Interviewer: The target is a UPF0033 domain-containing protein from Synechococcus: MDNTIGLDLRGVPCPLNAIRCQLALEKLAVGEGLRVKLDCGEPLESVVNQFLAAGQQVDVEASSAQEATVLITRLSP

The starting binder is a nanobody, numbered sequentially rather than by an antibody scheme: ELQLVESGGGLVQAGGSLTVSCAASGFTFGTYGSGWSRQAPGKERELVAAIDSRGTTNYADTVKGRFTISRDNAKNTLYLQMNSLKPEDTAMYYCAKLGLFGGRLRLYWGQGTQVTVSG

A model of the two together, with the target as the first chain:
């Protein structure tokens, strides 16, 4: 059963948004997810790139010109 | 390659002061945000301070008024001035910095510097 935690980081500047995503993911077990709302641009880019480089699953579930919702699933400890 | 190297950690008496720093190398030009986190033994890593590209700062409540984040963009170096240190501040302190590598913006972490506050 998937356990997904939500996080709304719209309006949070870089790098605090990316740091908070990392710290939140560190609290999850493998297979659990973090669903994050982010401003588009550097906030979205940095979080997506960070977790893809770390070997996690990253799905952009919704996007607009201003914001996106991203599901990050922990695949590795 | 982008590297972040923390330094300045050590042993300090409670009530004392210490500055830790983080030097970035291999970084492309541009000012991006950076920050500090810490991890005490047996605890999860926690935010300490962050500074964005415009210089706006954010601090954890546990360090407000005692810690100051700053940066020197010409030296590509981040600082954390820690005053009125308490034994509870004992932790490995990690630098984080946004940077471009291969045209991709992402957050990078250093290996940490140990700060030990004796009592």
């Amino acid at each position: 059963m998937d356990n997904t935690i939500g996080l709304d980081l719209r309006g949070v500047p870089c790098p605090l948004n990316a740091i908070r995503c990392q710290l939140a993911l560190e609290k999850l077990a493998v297979g659990e997810g973090l669903r994050v709302k982010l401003d588009c641009g550097e906030p979205l880019e940095s979080v997506v790139n960070q977790f893809l480089a770390a070997g996690q699953q990253v799905d952009v579930e919704a996007s607009s010109a201003q914001e996106a919702t991203v599901l990050i699933t922990r695949l590795s400890p | 390659e982008l590297q972040l190297v923390e330094s300045g950690g050590g042993l300090v008496q409670a009530g004392g002061s210490l500055t830790v720093s983080c030097a970035a190398s291999g970084f492309t030009f541009g000012t991006y945000g950076s920050g500090w986190s810490r991890q005490a033994p047996g605890k999860e890593r926690e935010l300490v301070a962050a500074i964005d590209s415009r210089g706006t700062t954010n601090y954890a409540d546990t360090v407000k008024g005692r810690f100051t984040i700053s940066r020197d963009n010409a030296k590509n170096t981040l600082y954390l001035q820690m005053n009125s240190l308490k034994p509870e501040d004992t932790a490995m302190y990690y630098c984080a910095k946004l940077g471009l590598f291969g045209g991709r913006l992402r957050l990078y972490w250093g290996q940490g510097t140990q700060v030990t506050v004796s009592g």

Where does it sit?

Designer: On a mostly helical surface. Binder L47 and N58 meet target L16, while binder A96, L107 and W109 gather around target I19. From the CDR3 loop, L98, L105 and R106 cover a more polar stretch, target E42 to A53. Framework R45 forms a salt bridge with target E26. All structures and effects on binding here are computed, not measured.

Interviewer: Evaluate F29S: better binder, worse binder, or equivalent?

Designer: Equivalent, by prediction. Neither the phenylalanine nor the small, polar serine at this CDR1 position keeps hold of any target residue. The starting sequence remains the working design.

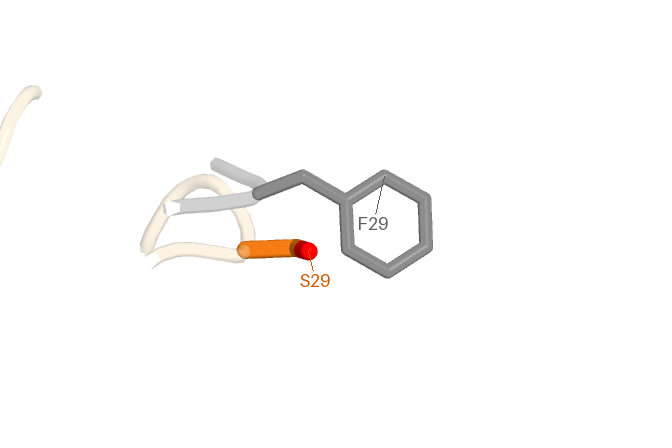
F29S, with no target residue near enough to draw; close-ups show old side chains gray, new ones orange and target residues blue. Each close-up shows one of several predicted models, with close polar atoms joined by dashes; the text follows the consensus of the predictions, so the two can differ.

Interviewer: Would Y32S with G33P tighten or loosen the grip?

Designer: Loosen it sharply, the predictions say. In CDR1, Y32 rests against target E42 and G33 grazes target P15. The candidate has no dependable placement on the target. Losing the ring or stiffening the backbone with proline could each be responsible.

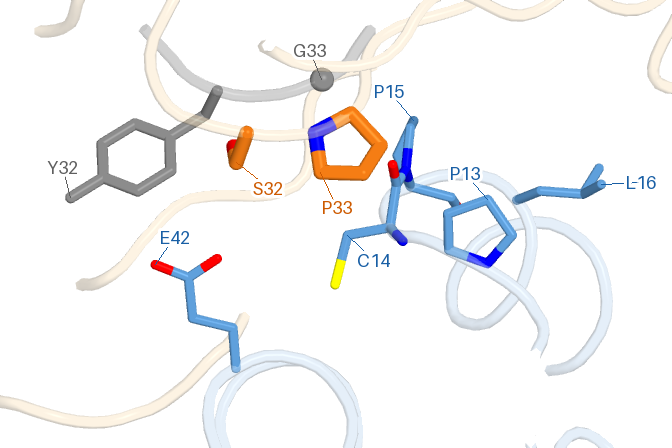
Y32S and G33P overlaid on the earlier pose, with target P13 to L16 and E42.

Interviewer: Does L98F push affinity up or down?

Designer: Far down, as modelled. Binder L98 fits against target C14 and S46, and with phenylalanine the binding arrangement becomes uncertain. Both side chains are hydrophobic, so I suspect the ring is too bulky or the wrong shape.

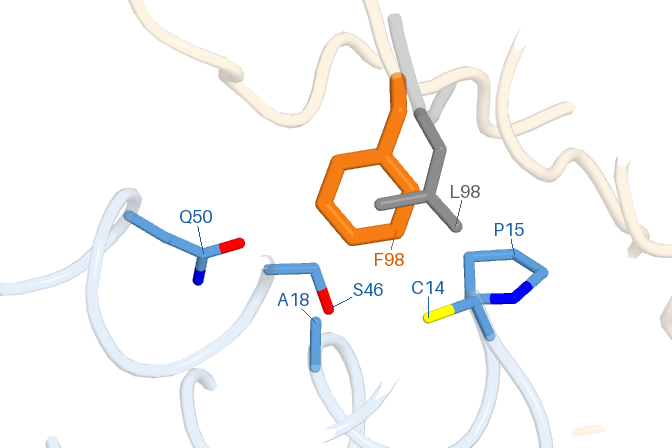
L98F beside target C14, P15, A18, S46 and Q50.

Interviewer: Could G33P with T56S boost binding?

Designer: No, predicted binding falls steeply, and no reliable complex emerges. T56, in CDR2, has no lasting target contact, so the proline beside target P15 is the likelier cause, though this pair cannot establish that.

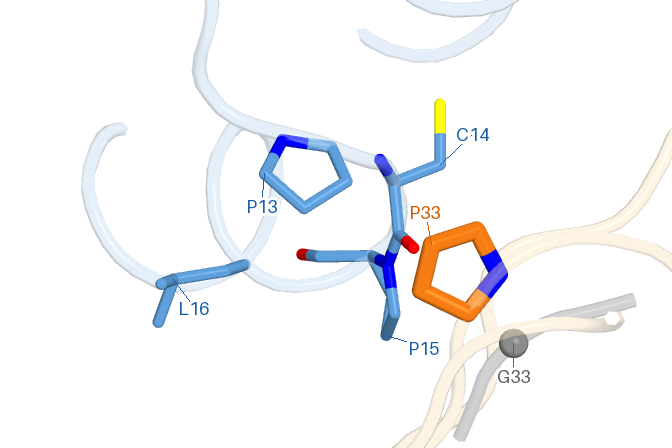
G33P overlaid on the earlier pose, with target P13 to L16.

Interviewer: Comment on whether L98Y with G103A favours or disfavours binding.

Designer: It strongly disfavours predicted binding. Another ring replaces the leucine beside target C14 and S46, while CDR3's G103, which only brushes target E45, gains a methyl group. The new contacts are uncertain. Crowding at binder position 98 would agree with L98F, but the alanine may contribute.

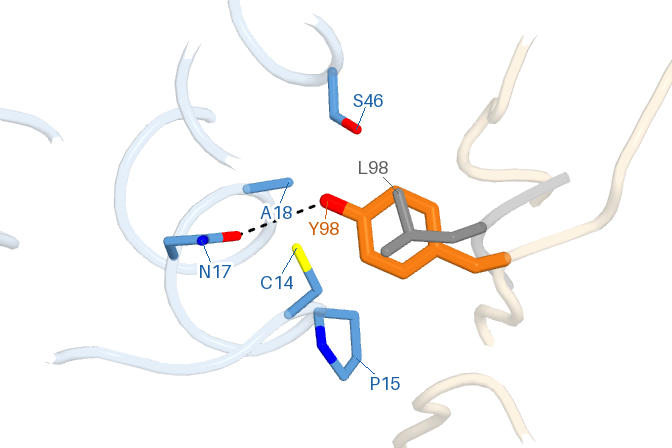
L98Y beside target C14, P15, N17, A18 and S46.

Interviewer: Explain what Y32L with R106K does to binding.

Designer: It is predicted to impair it severely. Binder Y32 originally meets target E42, and binder R106 lies along target N49, Q50 and A53. The candidate cannot be placed reliably. Lysine keeps the charge but lacks arginine's broad, flat tip, and leucine lacks tyrosine's ring. Either loss could matter.

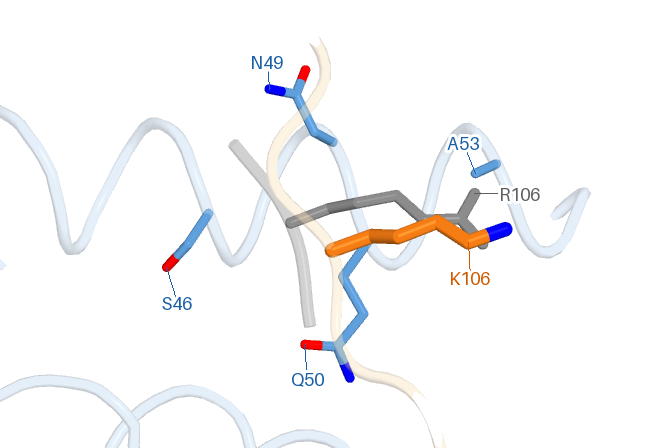
R106K beside target S46, N49, Q50 and A53.

Interviewer: Is N58S better, worse, or equivalent?

Designer: Much worse, computationally. N58, in CDR2, leans on target L16, and serine leaves no trustworthy pose. It may be too short to reach the leucine: even a polar side chain can matter for its packing.

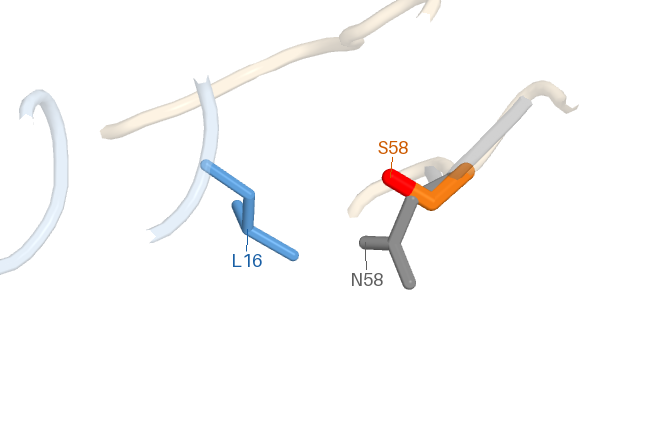
N58S overlaid on the earlier pose, with target L16.

Interviewer: Would G33F tighten or loosen the grip?

Designer: Loosen it greatly, by prediction. Glycine just reaches target P15, and with phenylalanine the complex is poorly defined. Perhaps there is no room for a side chain, or the loop needs glycine's flexibility. Either would fit the proline candidates too.

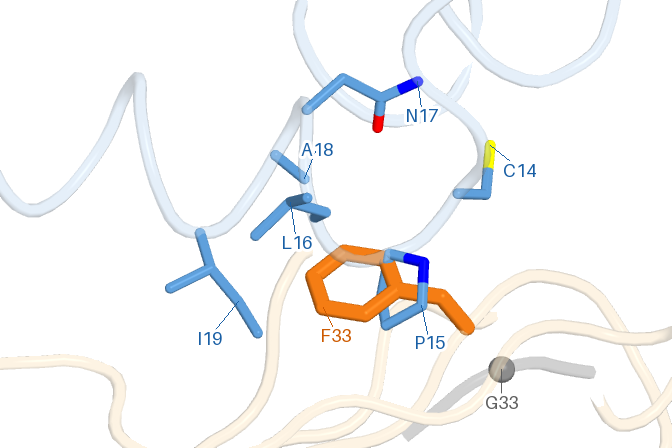
G33F overlaid on the earlier pose, with target C14 to I19.

Interviewer: Does T28S with L100R push affinity up or down?

Designer: Up, in the predictions. L100, in CDR3, has no stable partner, whereas arginine forms a salt bridge with target E45. CDR1 position 28 makes no lasting contact either way, and binder W109 loses its contact with target I19. The charge pairing is the plausible cause, although neither mutation is tested alone. This candidate becomes the working design.

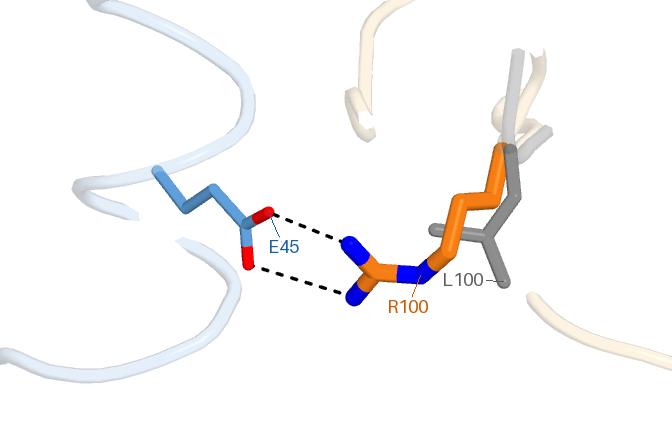
L100R beside target E45.

Interviewer: Could S53Y boost binding?

Designer: No, it is expected to stay level. Neither serine nor the much larger tyrosine engages the target from this CDR2 position, so the working design keeps serine.

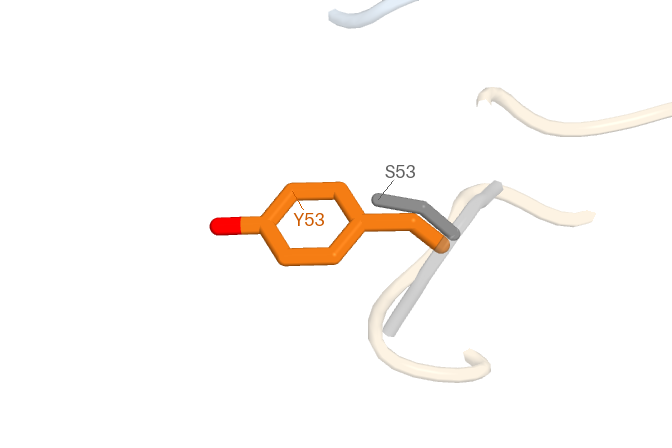
S53Y, with no target residue near enough to draw.

Interviewer: Does T31I with G33P favour or disfavour binding?

Designer: It heavily disfavours it, as modelled. Binder T31 has no regular partner to lose, G33 sits at the edge of target P15, and the candidate's placement is unclear. Proline at position 33 now fares badly with three different companions, which points to it as the cause.

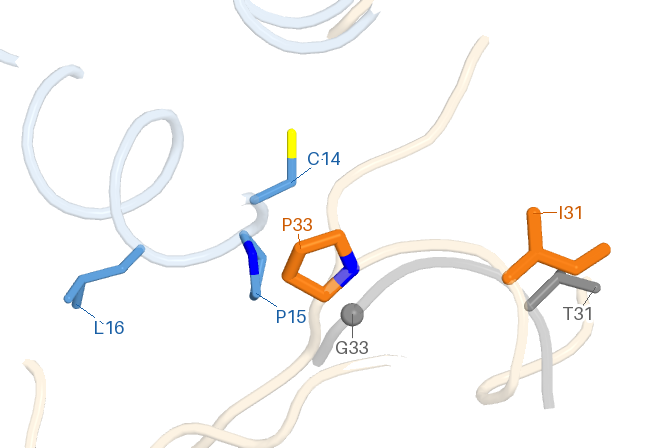
T31I and G33P overlaid on the earlier pose, with target C14, P15 and L16.

Interviewer: What does Y32S alone do to binding?

Designer: It leaves predicted binding about unchanged. Serine gives up the contact with target E42. Elsewhere, binder L98 parts from target S46, while binder L105 gains a backbone hydrogen bond to target E45. The ring seems dispensable here, which further implicates proline in the earlier Y32S pair. With no gain, tyrosine stays.

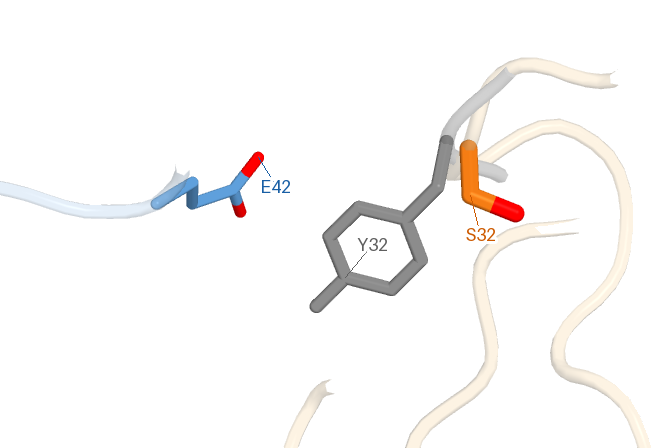
Y32S beside target E42.

Interviewer: Evaluate T56S alone: better, worse, or equivalent?

Designer: Equivalent, as computed, so it is not carried forward. Neither residue holds onto the target, and threonine's extra methyl group seems unimportant. That again suggests G33P explains their joint result.

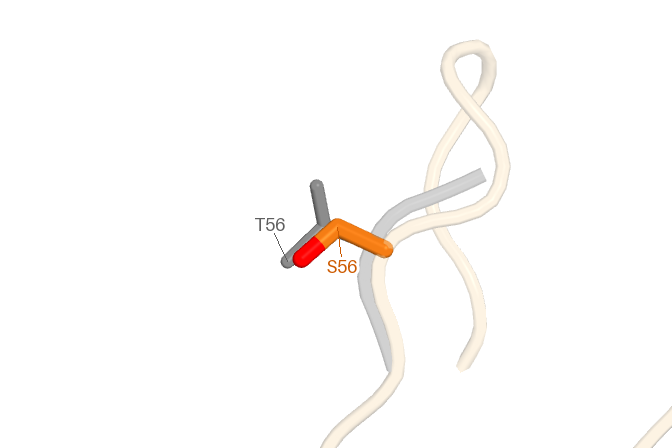
T56S, with no target residue near enough to draw.

Interviewer: Would L105G tighten or loosen the grip?

Designer: Loosen it drastically, the predictions say. Binder L105 nestles against target E42, E45 and S46, and its backbone hydrogen-bonds to target N49. Glycine removes the side chain, and no convincing complex remains. Lost packing or a floppier loop could explain it.

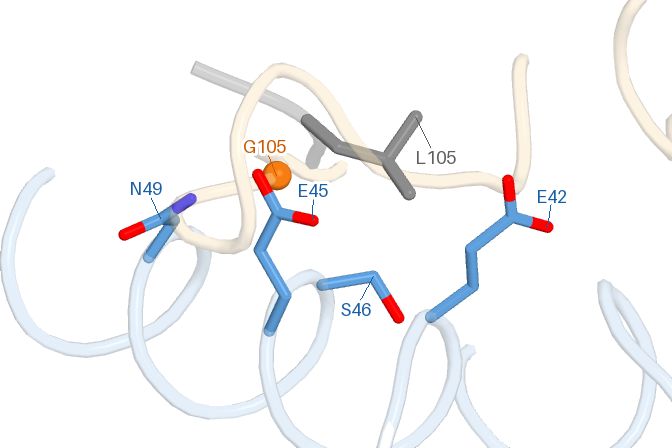
L105G overlaid on the earlier pose, with target E42, E45, S46 and N49.

Interviewer: Does L105T move affinity up or down?

Designer: Far down, by prediction. Threonine keeps the backbone bond to target N49 but loses the packing on E42, E45 and S46, and binder L98 also loses target S46. The hydrogen bond is apparently insufficient. Leucine's longer, nonpolar side chain probably matters because it covers the carbon portions of those polar residues.

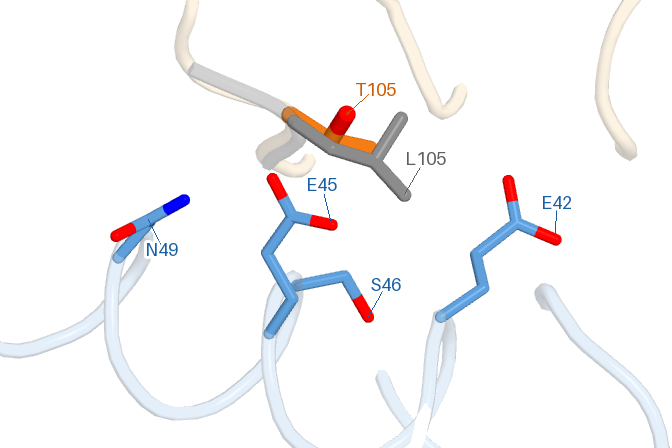
L105T beside target E42, E45, S46 and N49.

Interviewer: Could F29S boost binding in the current working design?

Designer: Yes, predicted binding improves, and the mutation is kept. Position 29 still has no persistent target contact with either residue. Elsewhere, binder R104 now meets target N49, L105 regains its backbone bond to target E45, and W109 returns to target I19. Binder Y32 and L98 let go of target E42 and S46, respectively. The effect looks indirect, and the contacts don't explain why the same mutation is neutral in the starting sequence.

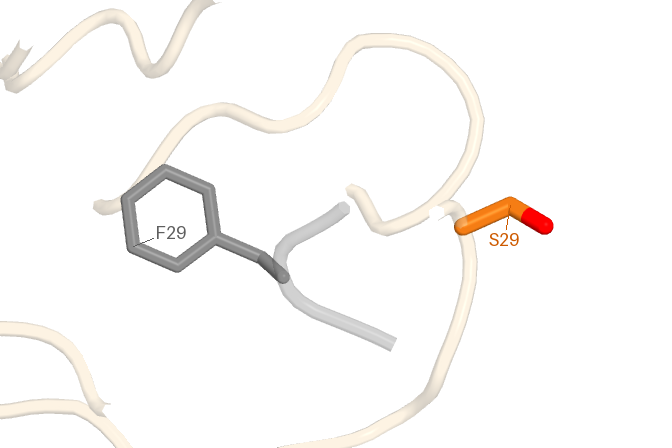
F29S, with the old binder overlaid on the new pose and no target residue near enough to draw.

Interviewer: Which design is best overall?

Designer: The one carrying T28S, F29S and L100R, predicted to bind far better than the start, with a confidently modelled interface: ELQLVESGGGLVQAGGSLTVSCAASGFSSGTYGSGWSRQAPGKERELVAAIDSRGTTNYADTVKGRFTISRDNAKNTLYLQMNSLKPEDTAMYYCAKLGRFGGRLRLYWGQGTQVTVSG

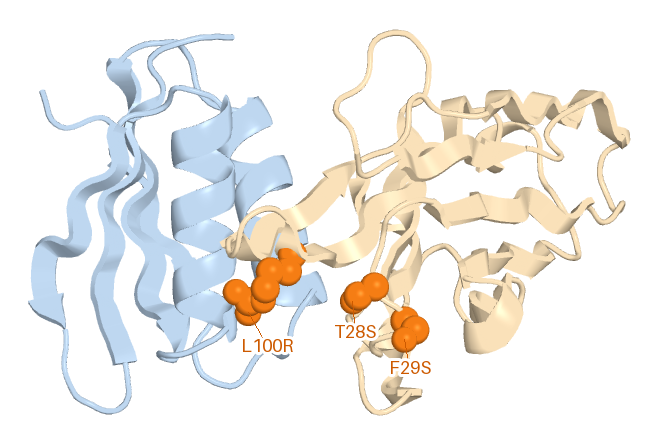
The final complex, target pale blue and binder pale orange, with the side chains from T28S, F29S and L100R as orange spheres.

Interviewer: What does this target want from a binder?

Designer: The predictions favour leucines at binder position 98, against target C14 and P15, and at 105, against target E42, E45 and S46. They also favour glycine at 33, asparagine at 58 beside target L16, and probably arginine at 100 to pair with target E45. Serine at 29 helps alongside T28S and L100R.

The best design also retains nonpolar A96, L107 and W109 around target I19, R45 opposite target E26, and R106 along target N49, Q50 and A53, though none is tested alone. Binder positions 32, 53 and 56 tolerate the single mutations tried. The changes to avoid, by these predictions, are aromatic rings at 98, proline or bulk at 33, and shorter side chains at 58 or 105.